# Nanobody recognition of a DUF1902 protein

The target is a DUF1902 domain-containing protein from Eubacteriales, and the sequence used may be just one domain of it. The binder is a nanobody (VHH) of 120 residues.

Target sequence: MKYVVFSCETADPEQEIGCTYGIYAENLRISDITSIREEAEELAALLNRMEVSPIHFRDVVEDFVEEKSSL

Starting nanobody: QVQLQESGGGLVQAGGSLRLSCAASGSSSGIALWGWYRQAPGKEREQVAGILNRRYTKYADSVKGRFTISRDNDTVYLQMNSLKPEDTAVYYCAALLFGDVLRSGDYAYWGQGTQVTVSS

Modelled complex:
């Protein structure tokens, strides 16, 4: 297991519903990828399935975000 | 929703080359992962290559350096060089849509397959 989803977690219950989600691996982290948990979980699953190298992590995430926004 | 059509299979001598194509129809920009699989008689289907989104690729060790997956819009290719008799199999194109990744343990769409036969 390499890539893990994390969320903007707060003790304040007044946070807006669209809390953002990021992905981390080892000493690398990308925050605020999406406001939809399932999308972050799917991206993490794809990163793990394809065994994406940490040096390509940012590029893969950027490509995926760009693709989703053009839909 | 998505239909996949392979082409380019055939008979080739060992050491030769073939290029497989997989055209998606009905698809838009919603395919997250494309894959090429193969199945030889009496063997389990195995992944040969995959391409994540536009350009991140992964290969089975048995084909590294000989096969290349690439994508151009809604068509994915598998260039197969230095072919060996053990590459003989039915080759399948597969696709997984974003939105289906967590629901399916495997690819959601499959082509019918194209036969590749490598003679010695």
């Amino acid at each position: 297991m390499k890539y893990v989803v994390f969320s903007c977690e707060t003790a304040d219950p007044e946070q807006e519903i669209g809390c953002t989600y990021g992905i981390y691996a080892e000493n690398l982290r990308i925050s605020d990828i999406t406001s939809i948990r399932e999308e972050a979980e799917e991206l993490a699953a794809l990163l793990n399935r394809m065994e994406v190298s940490p040096i390509h992590f940012r590029d893969v995430v950027e490509d995926f975000v760009e693709e989703k926004s053009s839909l | 929703q998505v239909q996949l059509q392979e082409s380019g299979g055939g008979l080739v001598q060992a050491g030769g080359s073939l290029r497989l194509s997989c055209a998606a129809s009905g698809s838009s920009s919603g395919i997250a992962l494309w894959g090429w699989y193969r199945q030889a008689p009496g063997k389990e289907r195995e992944q040969v290559a995959g391409i994540l989104n536009r350009r991140y690729t992964k290969y089975a060790d048995s084909v590294k350096g000989r096969f290349t997956i690439s994508r151009d819009n809604d068509t994915v290719y598998l260039q197969m060089n230095s072919l060996k008799p053990e590459d003989t199999a039915v080759y399948y194109c597969a696709a997984l849509l974003f939105g289906d990744v967590l629901r399916s343990g495997d690819y959601a769409y499959w082509g019918q397959g194209t036969q590749v036969t490598v003679s010695s």

Numbering runs sequentially along each chain and follows no antibody scheme. The site on the target is mostly helical, running from E38 to M50 and from H56 to S70, with a short loop between. It mixes nonpolar residues (L46, M50, V52, V60, F64) with many acidic ones (E38, E41, E42, E51, D59, D63, E66, E67) and the basic R49.

All structures and binding effects here are computed predictions, not measurements, and may be mistaken. Each step makes one swap in the nanobody and compares the result with the parent sequence, the best design up to that point.

## Step 1: V101R

V101R brings a large predicted loss. In the parent, this CDR3 valine packs against the target's E42 and L46, and its backbone hydrogen-bonds to E42. The variant cannot be placed on the target with confidence. Although arginine could in principle pair with E42, its long, charged side chain probably fits poorly beside L46. Valine stays.

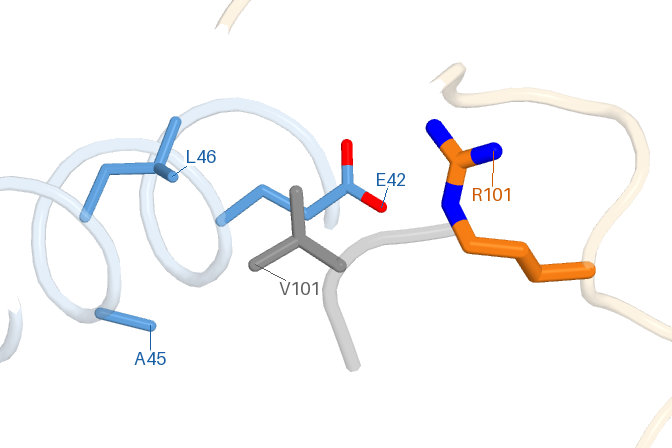
V101R overlaid on the parent's pose near target E42, A45 and L46, with the old side chain gray, the new one orange and target residues blue. The close-ups each come from a single predicted structure, whose polar contacts are dashed; the text goes by what most predictions agree on, which may be fewer bonds.

## Step 2: Y56R

Y56R ranks far lower than the parent. The CDR2 tyrosine lies against the target's M50, V52, H56 and V60 and hydrogen-bonds to the backbone of S53. With arginine, no reliable binding mode emerges. The likely cause is that a flexible, charged chain replaces a flat ring on a largely nonpolar surface. The swap is dropped.

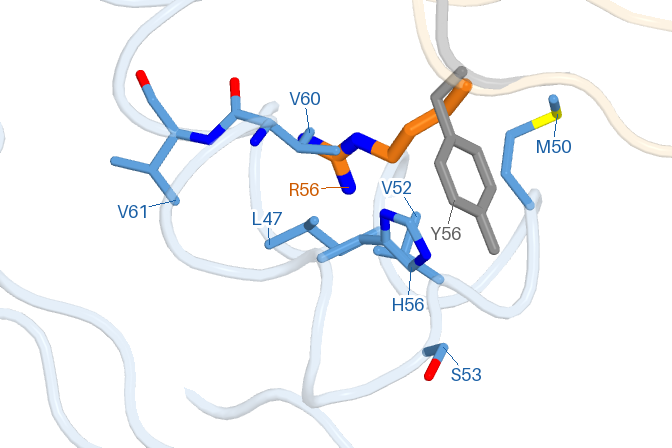
Y56R overlaid on the parent's pose, with target L47, M50, V52, S53, H56, V60 and V61.

## Step 3: R55Y

R55Y is predicted to be tolerated, with essentially no change. The CDR2 arginine forms a salt bridge with the target's D63, whereas tyrosine packs against that residue. The nanobody's N53 and R54 also make new contacts with D63, though R54 stops packing on target E66. These exchanges may roughly cancel, and the parent keeps its arginine.

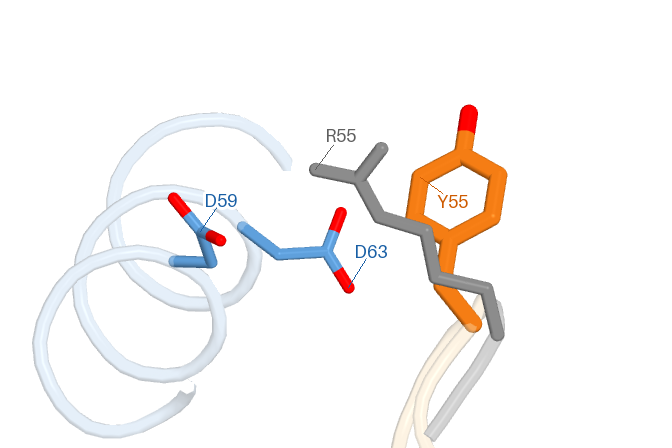
R55Y beside target D59 and D63.

## Step 4: A108N

A108N scores above the parent. Neither alanine nor asparagine at this CDR3 position touches the target consistently. Elsewhere, the nanobody's A32 comes to rest on target L46, and its R55 adds packing and a salt bridge with target D59. An indirect effect on loop shape is possible, but the contacts do not reveal how it would arise. N108 joins the parent sequence.

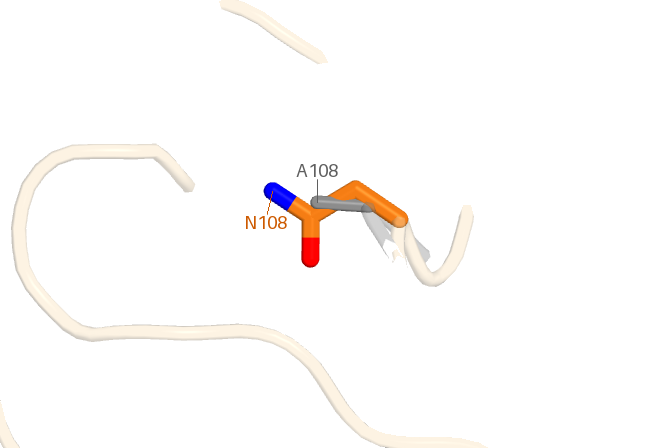
A108N, with no target residue near enough to be drawn.

## Step 5: A32P

The predicted effect of A32P is positive. Both side chains at this CDR1 position pack against the target's L46. Proline restricts the backbone, which may hold the loop in a shape suited to that contact. The nanobody's Y37 and Q47 gain hydrogen bonds to target R49, while its L33 loses packing with R49 and its R55 with D59. P32 is carried forward.

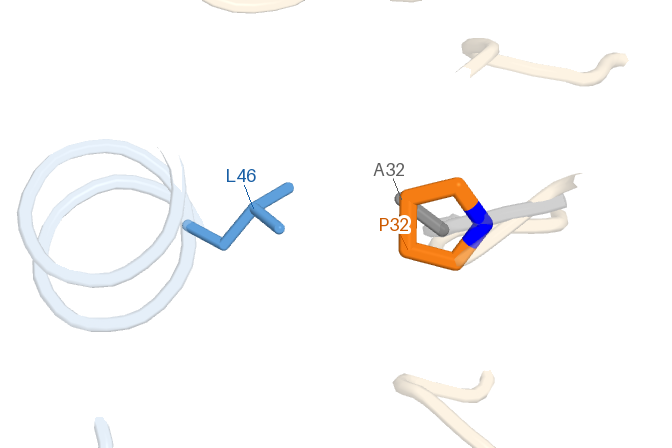
A32P next to target L46.

## Step 6: Y56I

Y56I scores far below the parent. Isoleucine still touches the target's V52, H56 and V60, but loses the tyrosine's packing on M50 and its hydrogen bond to the S53 backbone. The bonds from nanobody Y37 and Q47 to target R49 disappear too. Nonpolar character alone seems insufficient, perhaps because a short, branched side chain cannot span the patch. Tyrosine remains.

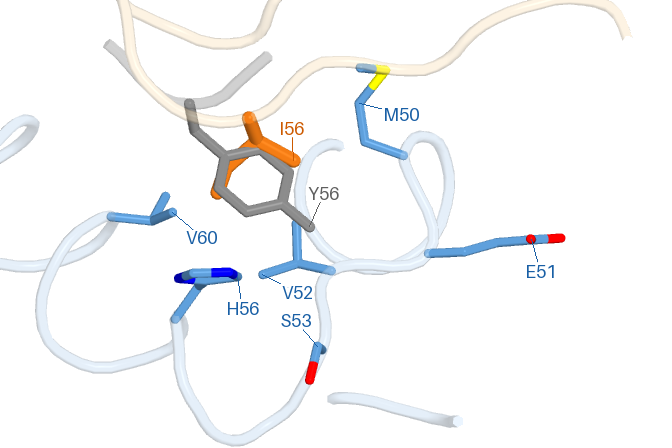
Y56I among target M50, E51, V52, S53, H56 and V60.

## Step 7: G105R

With G105R the design ranks lower. Glycine and arginine at this CDR3 position both only graze the target's R49, yet the variant loses the salt bridge from nanobody D106 to R49, along with the hydrogen bonds from Y37 and Q47. A second positive charge may disturb the partners of R49, or the loop may need glycine's flexibility. The swap is discarded.

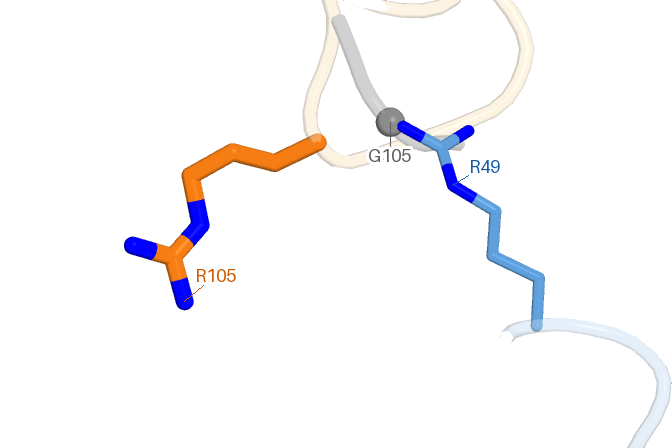
G105R near target R49.

## Step 8: L52I

L52I is predicted to be severely damaging. The CDR2 leucine packs against the target's L46, M50 and V60, in the middle of the nonpolar surface, and the isoleucine variant yields no dependable model of the complex. The two residues are isomers, so shape is the likely issue: isoleucine branches closer to the backbone and may not fit the same space. Leucine is retained.

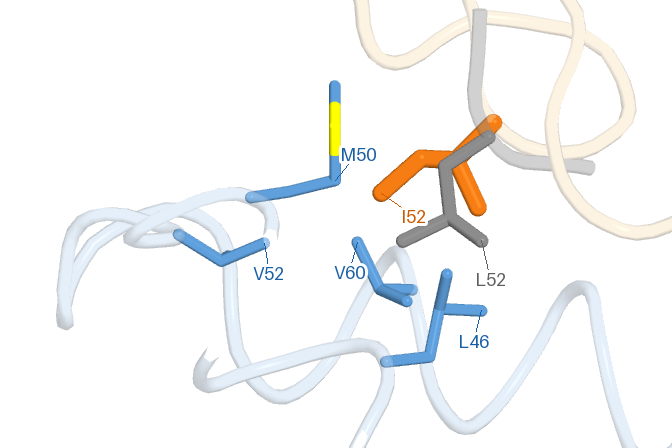
L52I with target L46, M50, V52 and V60.

## Step 9: K58W

For K58W, the predicted effect is strongly negative. The CDR2 lysine rests on the target's M50 and forms a salt bridge with E51, so both its hydrocarbon chain and its charged tip find partners. The tryptophan variant has no well-defined position on the target. Lost charge, added bulk or both could be responsible. The parent keeps K58.

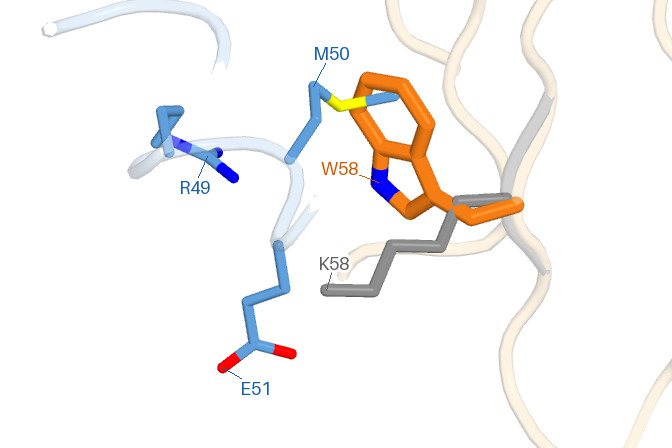
K58W overlaid on the parent's pose, by target R49, M50 and E51.

## Step 10: P32V

P32V gives a large predicted loss. Valine packs on the target's L46 just as proline does, but other contacts shift. Nanobody F98 picks up target E39 and E42, L52 leaves target V60, and Y37 and Q47 lose their bonds to R49. Since alanine also ranks lower than proline here, the backbone constraint appears to matter more than simply touching L46. Proline stays.

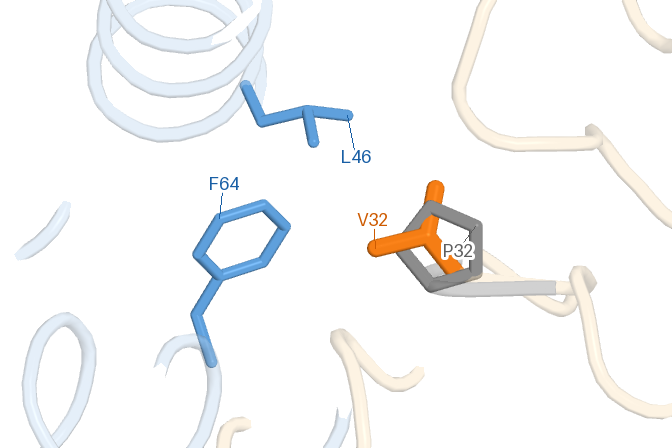
P32V near target L46 and F64.

## Step 11: N53L

N53L is predicted to be advantageous. In the parent, this CDR2 asparagine hydrogen-bonds to the backbone of target V60 and packs on D63 and F64. Leucine gives up the bond but extends the packing to E67, and its nonpolar surface probably suits F64 better. Next door, nanobody R54 trades a salt bridge with D63 for one with E67.

The hydrogen bonds from nanobody Y37 and Q47 to target R49 vanish here as well, so their loss is unlikely by itself to explain the earlier setbacks. L53 enters the parent sequence.

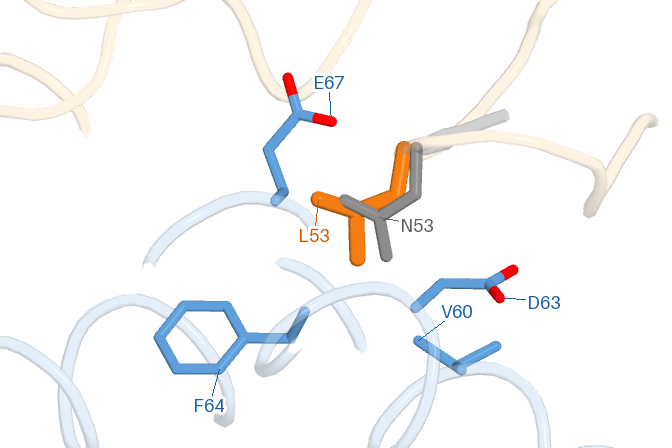
N53L against target V60, D63, F64 and E67.

## Step 12: Y56R

Tried on the updated parent, Y56R again scores far below it. Tyrosine still covers the target's M50, V52, H56 and V60, and the arginine variant once more lacks a trustworthy binding mode. The swaps adopted since step 2 do not rescue it, which suggests a local mismatch with this patch. Y56 is kept.

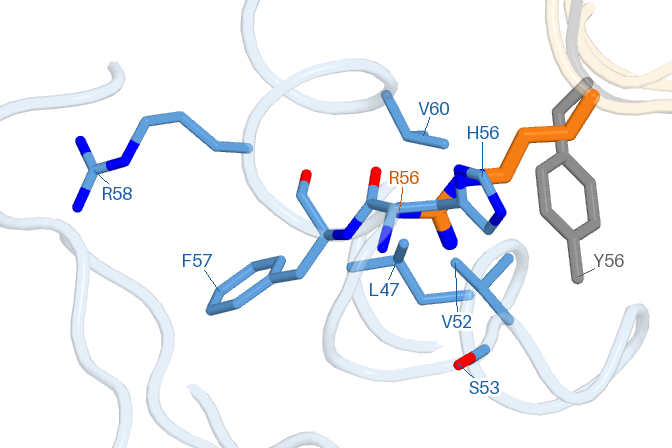
Y56R overlaid on the parent's pose, with target L47, V52, S53, H56, F57, R58 and V60.

## Step 13: Y56F

Y56F ranks about level with the parent. Phenylalanine preserves the packing on the target's M50, V52, H56 and V60 but, lacking a hydroxyl, makes no hydrogen bond to S53. Set beside the arginine and isoleucine results, this points to the aromatic ring as the important feature and the hydrogen bond as dispensable. With no predicted gain, the parent is unchanged.

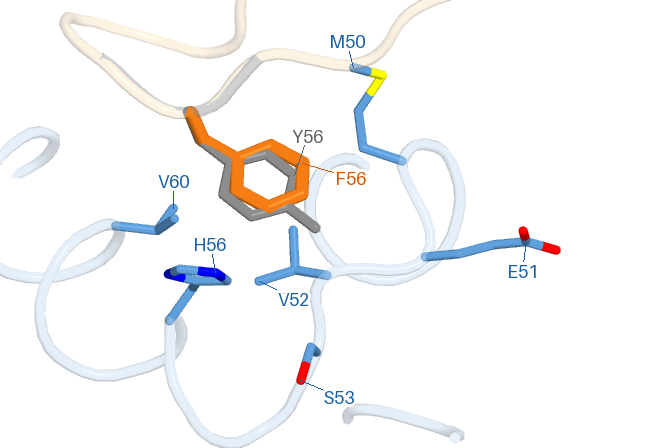
Y56F among target M50, E51, V52, S53, H56 and V60.

## Step 14: R54G

The swap R54G produces a predicted loss. This CDR2 arginine packs on the target's D63 and E66 and forms salt bridges with E66 and E67, whereas glycine makes no lasting contact. Neighboring R55 also loses its hold on target D59. A long, positive side chain seems well matched to this acidic helix, though glycine may also loosen the loop. Arginine remains.

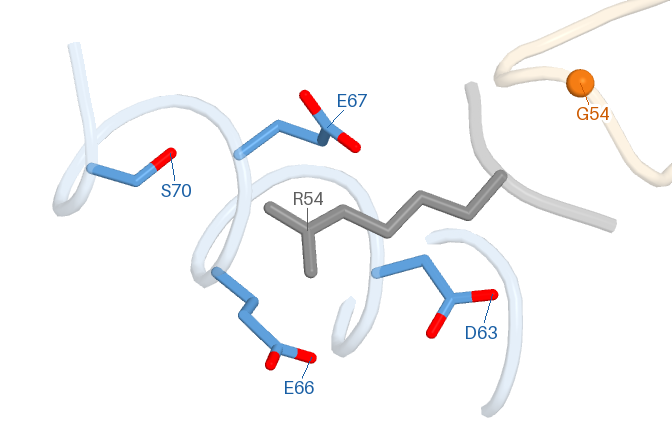
R54G facing target D63, E66, E67 and S70.

## Step 15: L33F

L33F scores below the parent. The CDR1 leucine touches both L46 and M50 of the target, while phenylalanine keeps only M50. The salt bridge between nanobody D106 and target R49 is also lost. The larger, rigid ring may be unable to settle where leucine does, and it is not adopted.

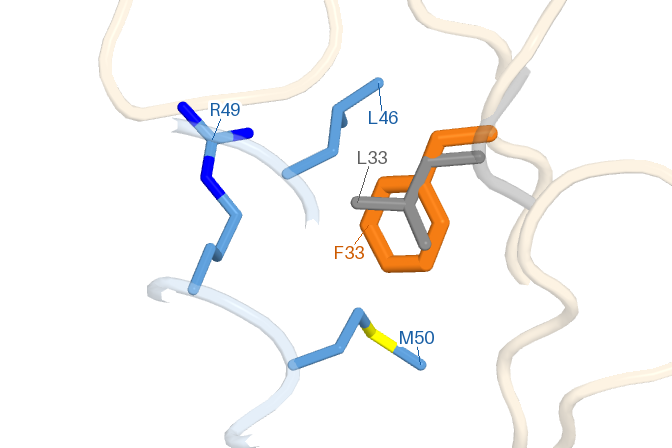
L33F beside target L46, R49 and M50.

## Step 16: L33T

The predicted effect of L33T is negative. Threonine keeps the contact with the target's L46 but loses M50, and nanobody Y56 also comes away from M50. The smaller, more polar side chain probably underfills the space. Of the residues tried here, only leucine reaches both partners, and it stays.

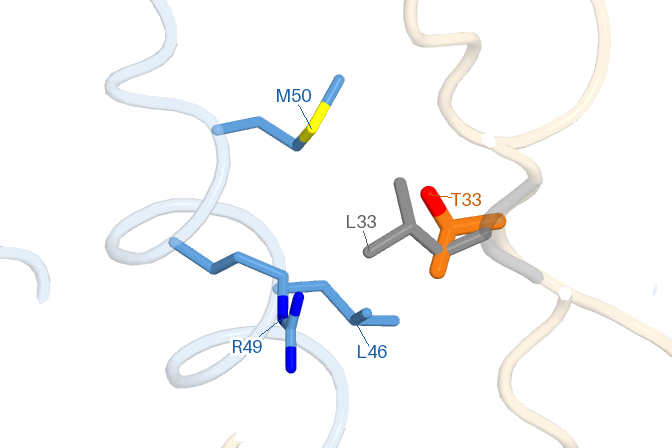
L33T beside target L46, R49 and M50.

## Step 17: L102I

L102I is predicted to be tolerated, with no appreciable gain or loss. Both residues at this CDR3 position pack against the target's E41 and E42. The same exchange is very costly at nanobody position 52, so this more polar part of the site appears less demanding about shape. The parent retains leucine.

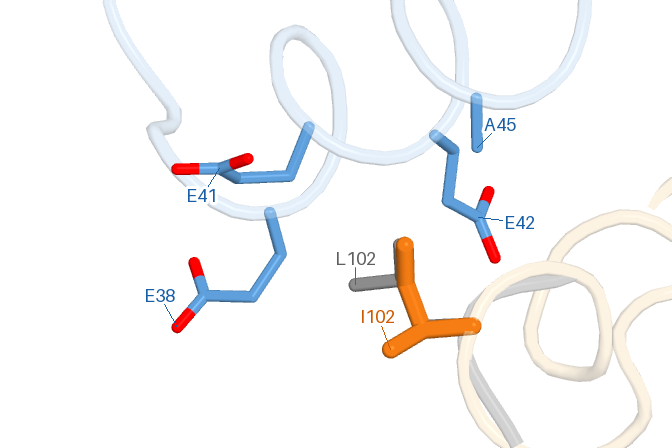
L102I near target E38, E41, E42 and A45.

## The resulting design

The best design is A32P+N53L+A108N. It ranks far higher than the starting nanobody, and its interface is predicted with confidence.

Final nanobody: QVQLQESGGGLVQAGGSLRLSCAASGSSSGIPLWGWYRQAPGKEREQVAGILLRRYTKYADSVKGRFTISRDNDTVYLQMNSLKPEDTAVYYCAALLFGDVLRSGDYNYWGQGTQVTVSS

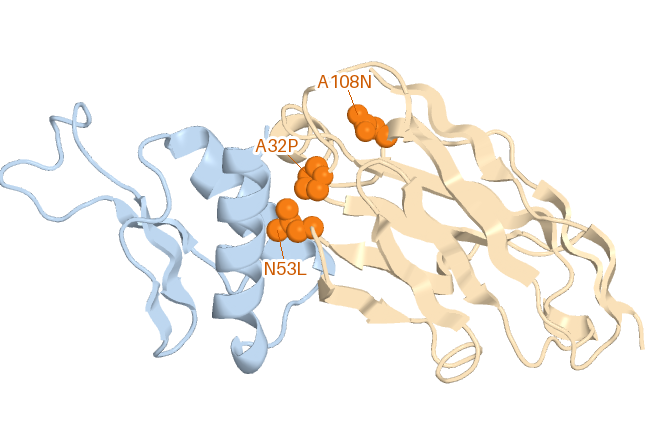
The whole final complex, with the target pale blue, the nanobody pale orange and the side chains that differ from the start as orange spheres.

## What the target wants from a binder

The predictions favor close-fitting nonpolar side chains over the target's L46, M50, V52, V60 and F64. On the nanobody, that means leucine at 33, 52 and 53, an aromatic ring (tyrosine or phenylalanine) at 56, and valine at 101. Proline is preferred at 32 and asparagine at 108, the latter for reasons the contacts leave unclear. Nanobody F98 also packs on target F64, though it is never varied.

Around this core, the models favor complementary charges: nanobody R54 toward target E66 and E67, K58 toward E51, and D106 toward R49, the last untested by a direct swap. Nanobody R55 pairs with target D59, E62 and D63, although tyrosine is tolerated there in the starting design. Position 102 accepts leucine or isoleucine.

The swaps to avoid, on these predictions, are arginine at nanobody positions 56, 101 or 105, despite the target's acidity, and side chains that branch near the backbone at 32, 33, 52 or 56. Bulky rings at 33 or 58 and glycine at 54 are also disfavored. This target appears to reward a precise nonpolar fit at the center of the site, with positive charge placed at its acidic edges.